The target is a reverse transcriptase zinc-binding domain-containing protein from Eleusine coracana subsp. coracana: MIEHLLIRCVFSRDIWHHVLQWIGLAELQPRGDEASFNTWWRRASQRARKDTRKGLNSIIILTSWFLWKYRNRVVFDAHTPRPQILISEIRDEAKCWALAGAKRLGRILSQ

The starting design is a 67-residue minibinder: MDKELKKELLKKLEKSDDPGEQVILILRIMEIAVSSNSEESDEEDEIFKNYMIDLANGDKIDLSPLE

Co-folded model of the target and the binder:
């Protein structure tokens, strides 16, 4: 259930692609055969440069939160999924977290 | 019933050192909270959002709001 939401769903793959592309790390996005969120996350973190790794982890956490919230809006509120709106909200929220003192996130956003 | 599952998940979350496991556990706990409460409160949403922010900062999650 959660695994399908986070990693296996076509909508989620599109979100991961655009979010990671936004921060210059598109090569770390989940591959088409990736079935495990934890396995993908560990592999992406290990492939990332050490100085990028903490910011990547923060973006993954934030994106996971938004994916869950938007699935609930689609399921409970009958909203049509709109990837570009979600991507925009993720970008805006990431900036808010950075301003509130999430320094790891602020560092990767300024790259 | 959901109370016992939530307690079990909170114990696992407290002991977890793996960020991927932590995210999944937080989302499972949130799923229980949303299912049990027909009036989803902005207060609960803010609690879970703060857990994610704490995780993102590498800070220890304070579970006392849910206990």
């Amino acid at each position: 259930m959660i695994e399908h939401l986070l990693i296996r769903c076509v909508f989620s793959r599109d979100i991961w692609h655009h979010v990671l592309q936004w921060i210059g790390l598109a090569e770390l996005q989940p591959r088409g055969d990736e079935a495990s969120f934890n396995t993908w996350w560990r592999r992406a973190s290990q492939r990332a440069r050490k100085d990028t790794r903490k910011g990547l982890n923060s973006i993954i956490i934030l994106t996971s939160w938004f994916l869950w919230k938007y699935r609930n809006r689609v399921v409970f509120d009958a909203h049509t999924p709109r990837p570009q709106i979600l991507i925009s909200e993720i970008r805006d929220e990431a900036k808010c977290w950075a301003l509130a003192g999430a320094k790891r996130l602020g560092r990767i956003l300024s790259q | 019933m959901d109370k016992e599952l939530k307690k079990e998940l909170l114990k696992k979350l407290e002991k977890s050192d793996d960020p991927g496991e932590q995210v999944i556990l937080i989302l499972r706990i949130m799923e229980i909270a949303v299912s049990s409460n027909s009036e989803e409160s902005d207060e609960e949403d803010e609690i879970f959002k703060n857990y994610m922010i704490d995780l993102a900062n590498g800070d220890k999650i304070d579970l006392s709001p849910l206990e």

The site is helical and rich in aromatics. Binder helix 2 lies against target Ile2, Phe37, Trp41 and Trp68, while helix 3 covers target Ile61, Trp65 and Trp97. Target Lys69, Arg71 and Glu93 supply salt bridges. Nothing here is measured; every structure and outcome is computed. Each design is built on the best so far, which I call the reference.

## Design 1

I'd call G20A+K49G a predicted winner for binding the target. In helix 2, Gly20 only grazes the surface, whereas alanine rests a methyl group on target Asn38 and Trp41 and generally suits a helix better. In helix 3, removing Lys49 costs packing on target Trp65 and a salt bridge to Glu93. I suspect Ala20 supplies the gain, but the two aren't separated. Both carry forward.

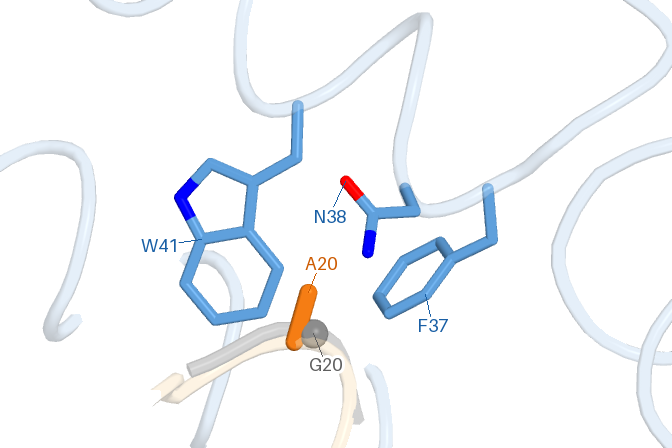
G20A beside target Phe37, Asn38 and Trp41, with the old side chain gray, the new orange and target residues blue. Each close-up shows one of several predicted models, with close polar atoms joined by dashes; the description keeps to bonds found in a majority of the models.

## Design 2

Carrying I24W+G49L+M52L, the binder is severely impaired in predicted binding, so the reference stands. Trp24 trades isoleucine's contact with target Phe37 for Ile2 and a hydrogen bond to Glu3. Leu49 reaches target Trp65, and Leu52 keeps methionine's partners. Losing the Phe37 contact may matter, though the contacts hardly explain so large a drop.

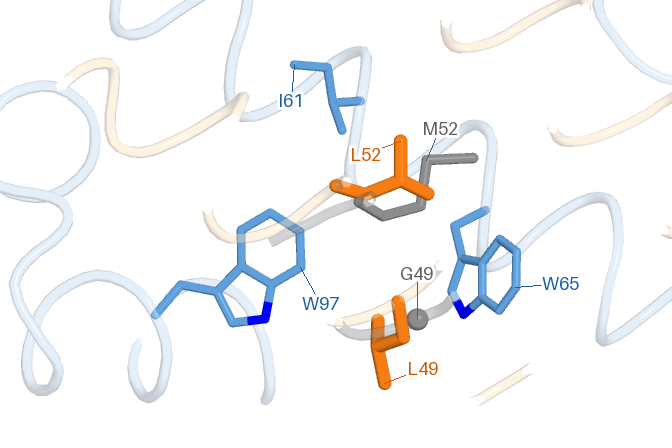
M52L and G49L near target Ile61, Trp65 and Trp97.

## Design 3

The modelled grip of V23Y+L27Q loosens drastically, with no reliable placement on the target. In the reference, which stays, Val23 sits against target Phe37, Trp41 and Ile61, and Leu27 against target Ile2, Leu6, Trp65 and Trp68. Tyrosine may be too bulky, and glutamine too polar, for these greasy surroundings.

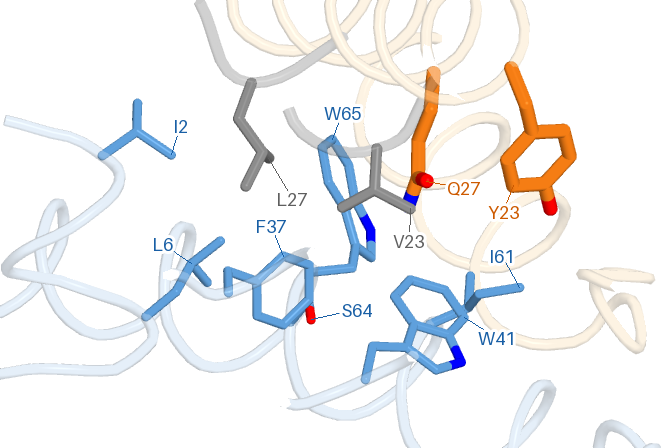
V23Y and L27Q laid onto the reference pose, near target Ile2, Phe37, Trp41 and Trp65.

## Design 4

What E21Q+V23I+M30N+L55M does, basically, is reduce predicted binding, and it is dropped. Short, polar Asn30 loses methionine's hold on target Trp65 and Trp68. Met55 only brushes target Ile61, where leucine packs, and Ile23 lets go of target Phe37. Binder position 21 is marginal either way. Thinner hydrophobic coverage probably outweighs the contacts gained elsewhere.

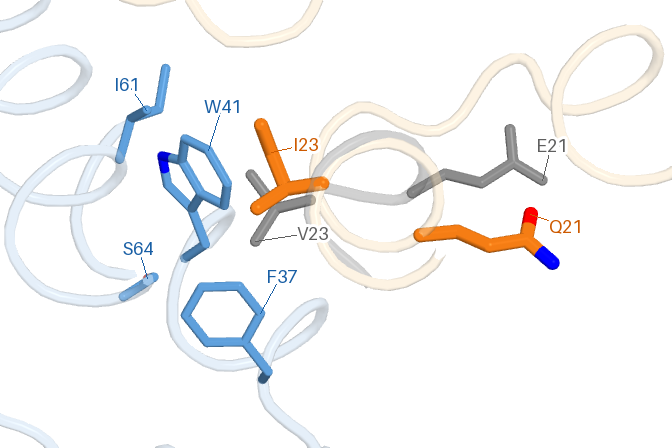
V23I and E21Q with target Phe37, Trp41 and Ile61.

## Design 5

With L27V+A56G, the computed interaction is far weaker than the reference's, and no convincing complex emerges. Valine shortens a side chain that reaches target Ile2, Leu6, Trp65 and Trp68. Glycine removes the methyl lying on target Ser58 and Trp97, and may loosen helix 3. Either could be responsible, and neither is kept.

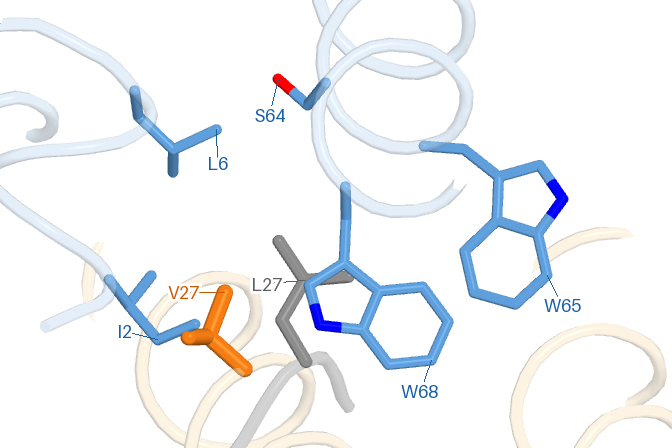
L27V laid onto the reference pose, among target Ile2, Leu6, Trp65 and Trp68.

## Design 6

I'd call E21I+V23A a heavy loser for predicted binding, so it goes no further. Binder position 21 remains peripheral, but Ala23 scarcely reaches target Trp41 and Ile61. The binder shifts, and its Pro19, Ala20 and Leu27 each lose a contact. My reading is that Val23 helps seat helix 2.

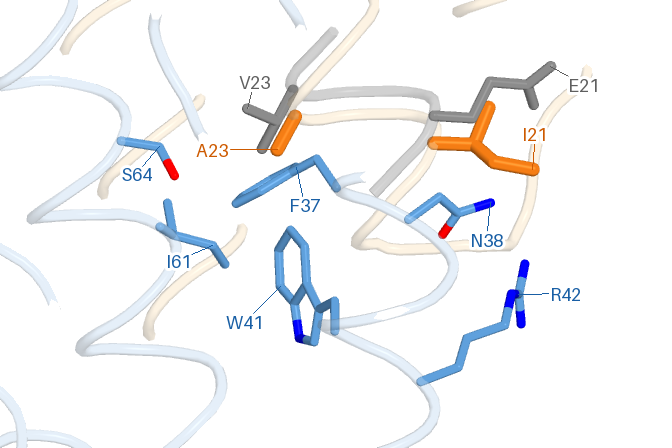
V23A and E21I near target Asn38, Trp41, Arg42 and Ile61.

## Design 7

Carrying I24A+I53V, the binder is predicted to be greatly impaired relative to the reference, and is set aside. Val53 still meets target Trp97, but Ala24 no longer reaches target Phe37, and the salt bridges to target Arg71 and Lys69 disappear. Position 24 looks the likelier cause, since both tryptophan and alanine forfeit the same contact.

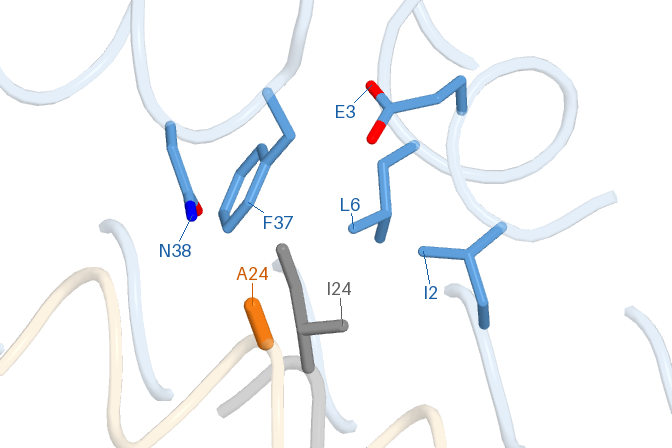
I24A beside target Ile2, Phe37 and Asn38.

## Design 8

The predicted grip of P19Y+M52L+N57Y neither tightens nor loosens appreciably, and the reference holds. Tyr19 keeps target Trp41 and adds the target's Asn57 and Ile61. Binder Tyr57 gains hydrogen bonds with target Trp97 and Arg104, while Leu52 preserves methionine's contacts. Losses elsewhere, including the bridge to target Lys69, may cancel the gains.

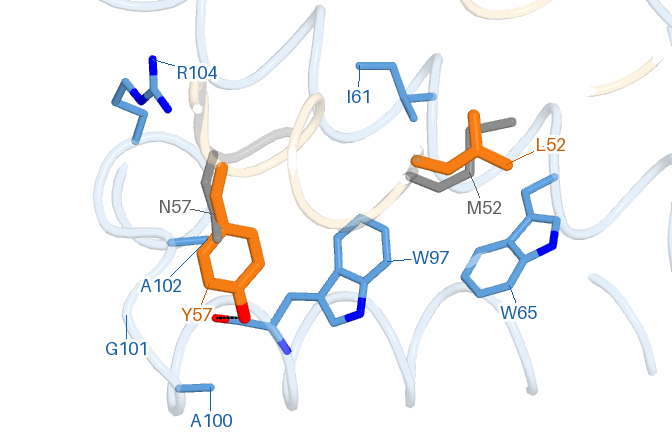
N57Y and M52L with target Ile61, Trp65, Trp97 and Arg104.

## Design 9

What E31D+E39K+I53R does is boost predicted binding, making it the new reference. The shorter Asp31 keeps the salt bridge to target Arg71 and adds a hydrogen bond to Trp68. Binder loop position 39, previously unengaged, now meets target Phe76 and pairs with Asp77. Arg53 still lies on target Trp97 but also bridges to Glu93. All three complement a target charge, so any could contribute.

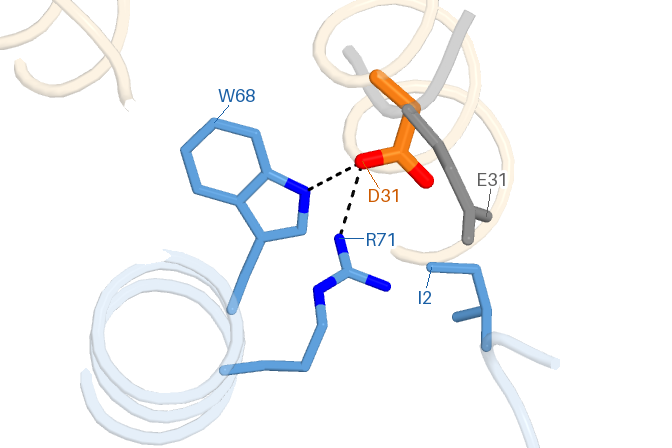
E31D beside target Ile2, Trp68 and Arg71.

## Design 10

Carrying D18N+I24L+V34A+S38A, the binder forms a weaker predicted interaction, and the reference stays. Asn18 retains the hydrogen bond to target Asn38, Leu24 keeps target Ile2 and Phe37, Ala34 still touches target Trp68, and Ala38 settles onto target Phe76. Those contacts don't explain the decline, although binder Glu40 does lose target Trp68 and Asn72.

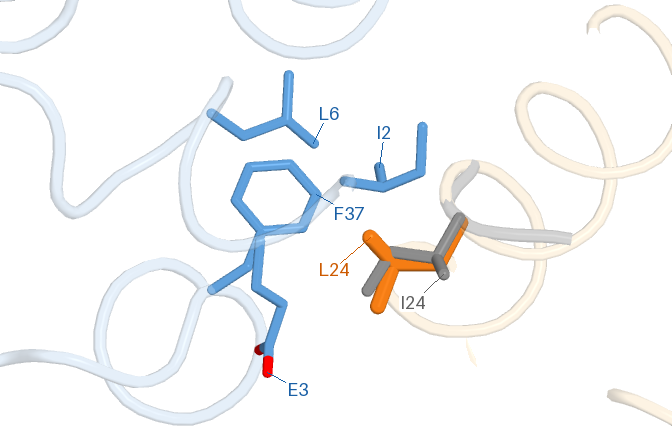
I24L among target Ile2, Glu3, Leu6 and Phe37.

## Design 11

I'd call D31E+R53H a loser for modelled binding, and neither replacement is kept. Glu31 holds target Arg71 but gives up the hydrogen bond to Trp68. His53, shorter than arginine and mostly neutral, stays on target Trp97 without bridging to Glu93. At least one of those polar links probably matters.

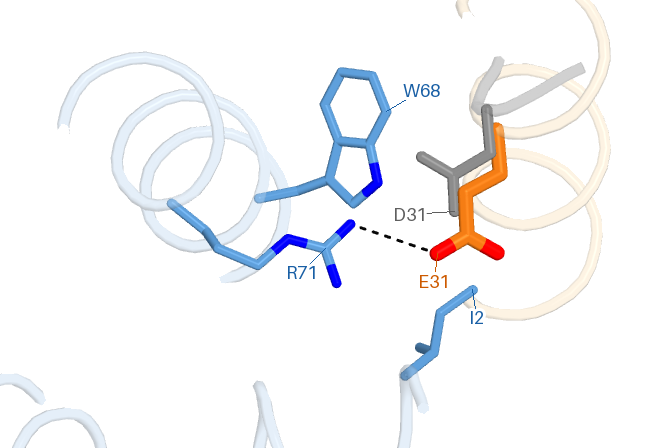
D31E near target Ile2, Trp68 and Arg71.

## Design 12

With E40L+D45Q+G49K, predicted binding is impaired, leaving the reference in place. In the loop, Leu40 keeps target Trp68 but loses Lys69 and the hydrogen bond to Asn72. Neutral Gln45 gives up the salt bridge to target Lys69, while Lys49 regains packing on target Trp65. Removing two acids beside a basic patch is a plausible cost.

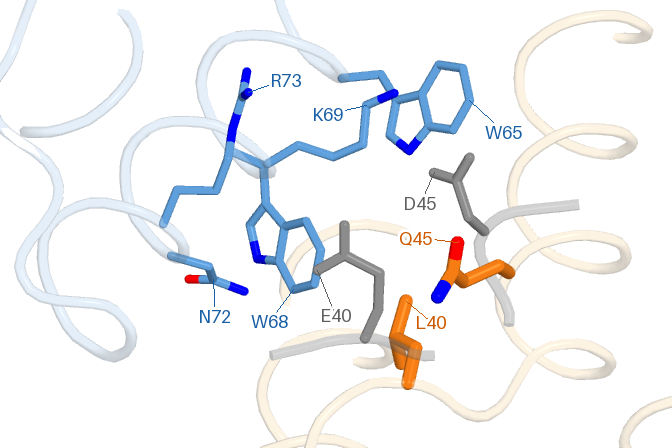
E40L and D45Q near target Trp68, Lys69, Asn72 and Arg73.

## Design 13

The computed grip of M1S+L27A+L55V tightens, and this becomes the reference. Binder residue 1 stays off the interface, and Val55 keeps target Ile61. Ala27 retains target Ile2 while giving up Leu6 and Trp68. Elsewhere, binder Val34 gains target Phe76 and binder Phe48 gains target Trp65. Smaller side chains may let their neighbours settle, but the local contacts alone don't explain the gain.

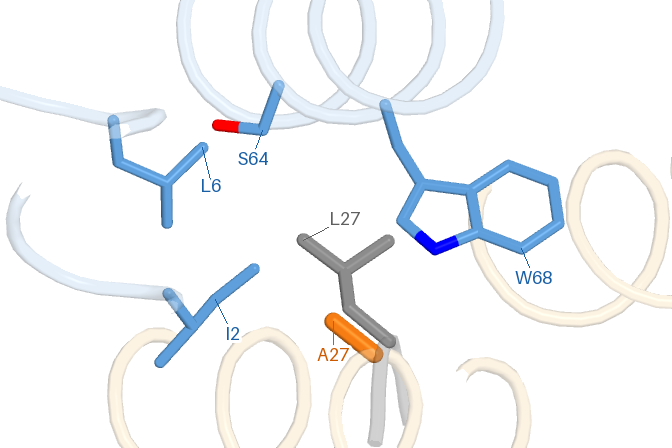
L27A among target Ile2, Leu6, Ser64 and Trp68.

## Design 14

Basically, D31E+E40T+R53M reduces predicted binding and is discarded. Glu31 again lacks the hydrogen bond to target Trp68. Uncharged Met53 keeps target Trp65 but loses Trp97 and the Glu93 bridge. Binder position 40 is unengaged before and after, so I again suspect the loss of Asp31, Arg53 or both.

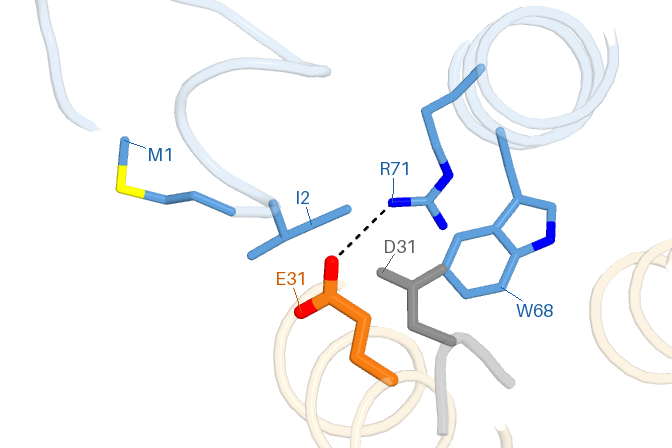
D31E with target Met1, Ile2, Trp68 and Arg71.

## Design 15

Carrying D2L+E40L+D45Q+G49K, the binder is expected to interact more weakly than the reference, which stands. Leu2 makes no lasting contact, Leu40 finds target Trp68, and Lys49 recovers target Trp65 and Glu93. Against that, Gln45 only skims target Lys69, and binder Phe48 loses target Trp68. The missing acid at 45 is a suspect, but it again comes with the same replacements at 40 and 49.

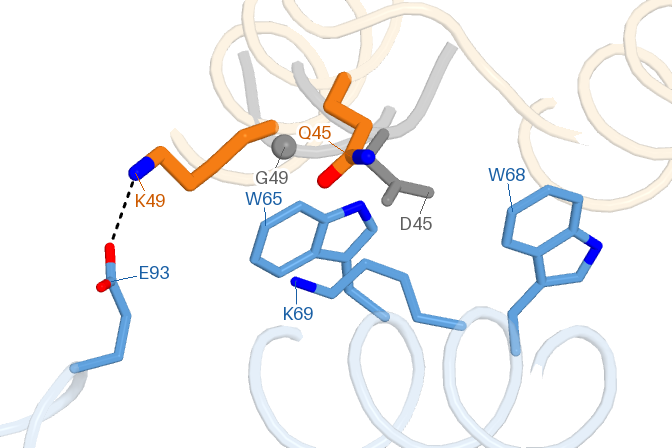
D45Q and G49K near target Trp65, Trp68, Lys69 and Glu93.

## Design 16

I'd call E40D+F48L+G49F a major loser for predicted binding, with no trustworthy pose, and it is dropped. Leucine removes the ring lying against target Trp65 and Trp68, while phenylalanine adds bulk where Gly49 just grazes target Trp65. Binder Glu40 has no steady partner to lose. Crowding around position 49 is possible, but only a guess.

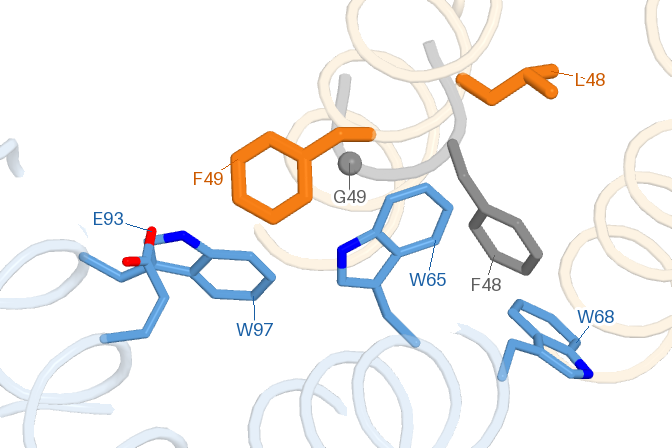
G49F and F48L with target Trp65, Trp68, Glu93 and Trp97.

## Design 17

With I24Y+D31Y+E40D, modelled binding is impaired, and the reference remains. Tyr24 exchanges target Phe37 for Glu3, much as tryptophan does. Tyr31 leans on target Met1 and Ile2, abandoning the polar links to Trp68 and Arg71, and Asp40 stays unengaged. The rings seem poor compensation for what they displace.

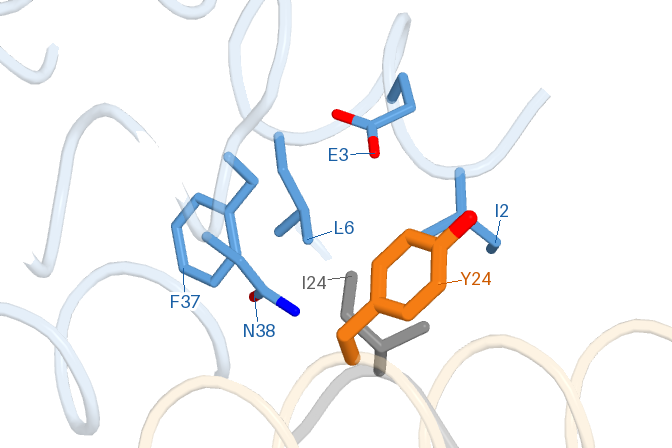
I24Y beside target Ile2, Glu3 and Phe37.

## Design 18

The predicted grip of A27V+F48A+V55I is about unchanged, so it isn't adopted. Val27 adds target Trp68, Ala48 keeps target Trp68 but loses Trp65, and Ile55 stays on target Ile61. Barring compensation, the binder's Phe48 ring looks dispensable and Val27 tolerable. That shifts suspicion toward G49F in design 16 and A56G in design 5.

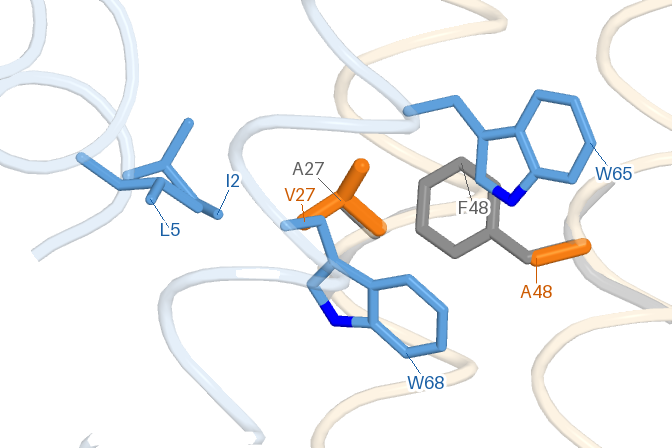
A27V and F48A near target Ile2, Leu5, Trp65 and Trp68.

## Design 19

What D18N+S35A+S38G+D45E does is boost predicted binding, and all four are kept. Where Asp45 only rests on target Lys69, the longer glutamate also meets target Trp68, forms a salt bridge with Arg73 and makes a backbone hydrogen bond with Trp65. Asn18 gains a hydrogen bond to target Asn38, while binder positions 35 and 38 remain unengaged. Glutamate's reach is an attractive explanation, though it isn't tested alone.

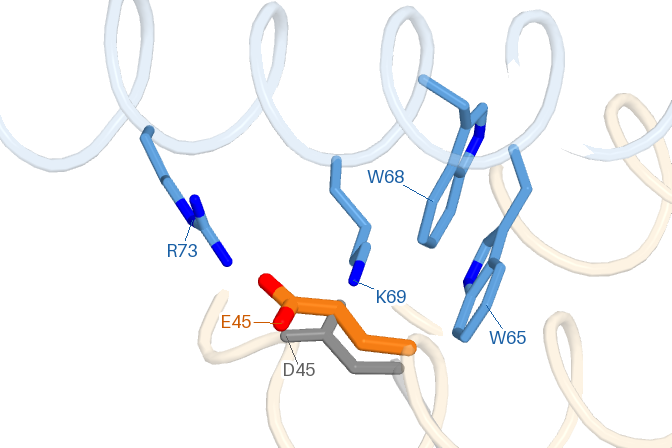
D45E among target Trp65, Trp68, Lys69 and Arg73.

## What the target wants

Design 19 is the best overall, predicted to bind far better than the start: SDKELKKELLKKLEKSDNPAEQVILIARIMDIAVASNGKESDEEEEIFGNYMRDVANGDKIDLSPLE

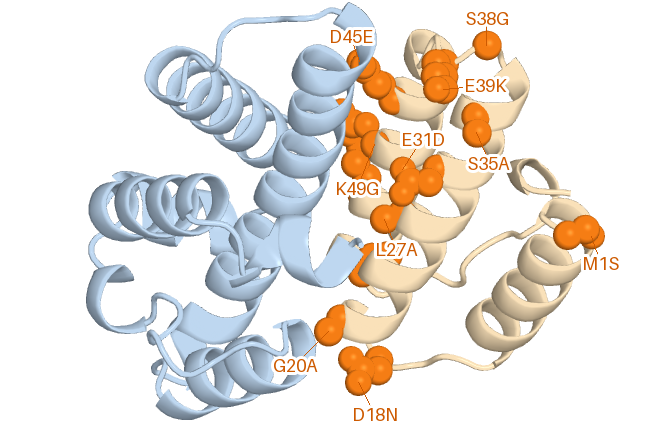
The final complex, target pale blue and binder pale orange, with side chains that differ from the start as orange spheres.

The predictions favor compact hydrophobic side chains along binder helix 2. Pro19, Ala20, Val23 and Ile24 cover target Phe37 and Trp41, alanine suffices at 27, and Met30 and Val34 lie on target Trp68. On helix 3, Phe48, Met52, Val55 and Ala56 cover target Ile61, Trp65 and Trp97, with apparent latitude at 48, 52 and 55.

Around that core, they favor complementary charges of suitable length: a short acid at binder 31 for target Arg71 and Trp68, a longer one at 45 for target Lys69 and Arg73, and arginine at 53 for target Glu93 and Trp97.

Because the replacements come in groups, the warnings are inferences. The predictions lean against aromatics or alanine at binder 23 and 24, polar side chains at 27 and 30, bulk at 49, glycine at 56, and removing the charge at 31, 45 or 53.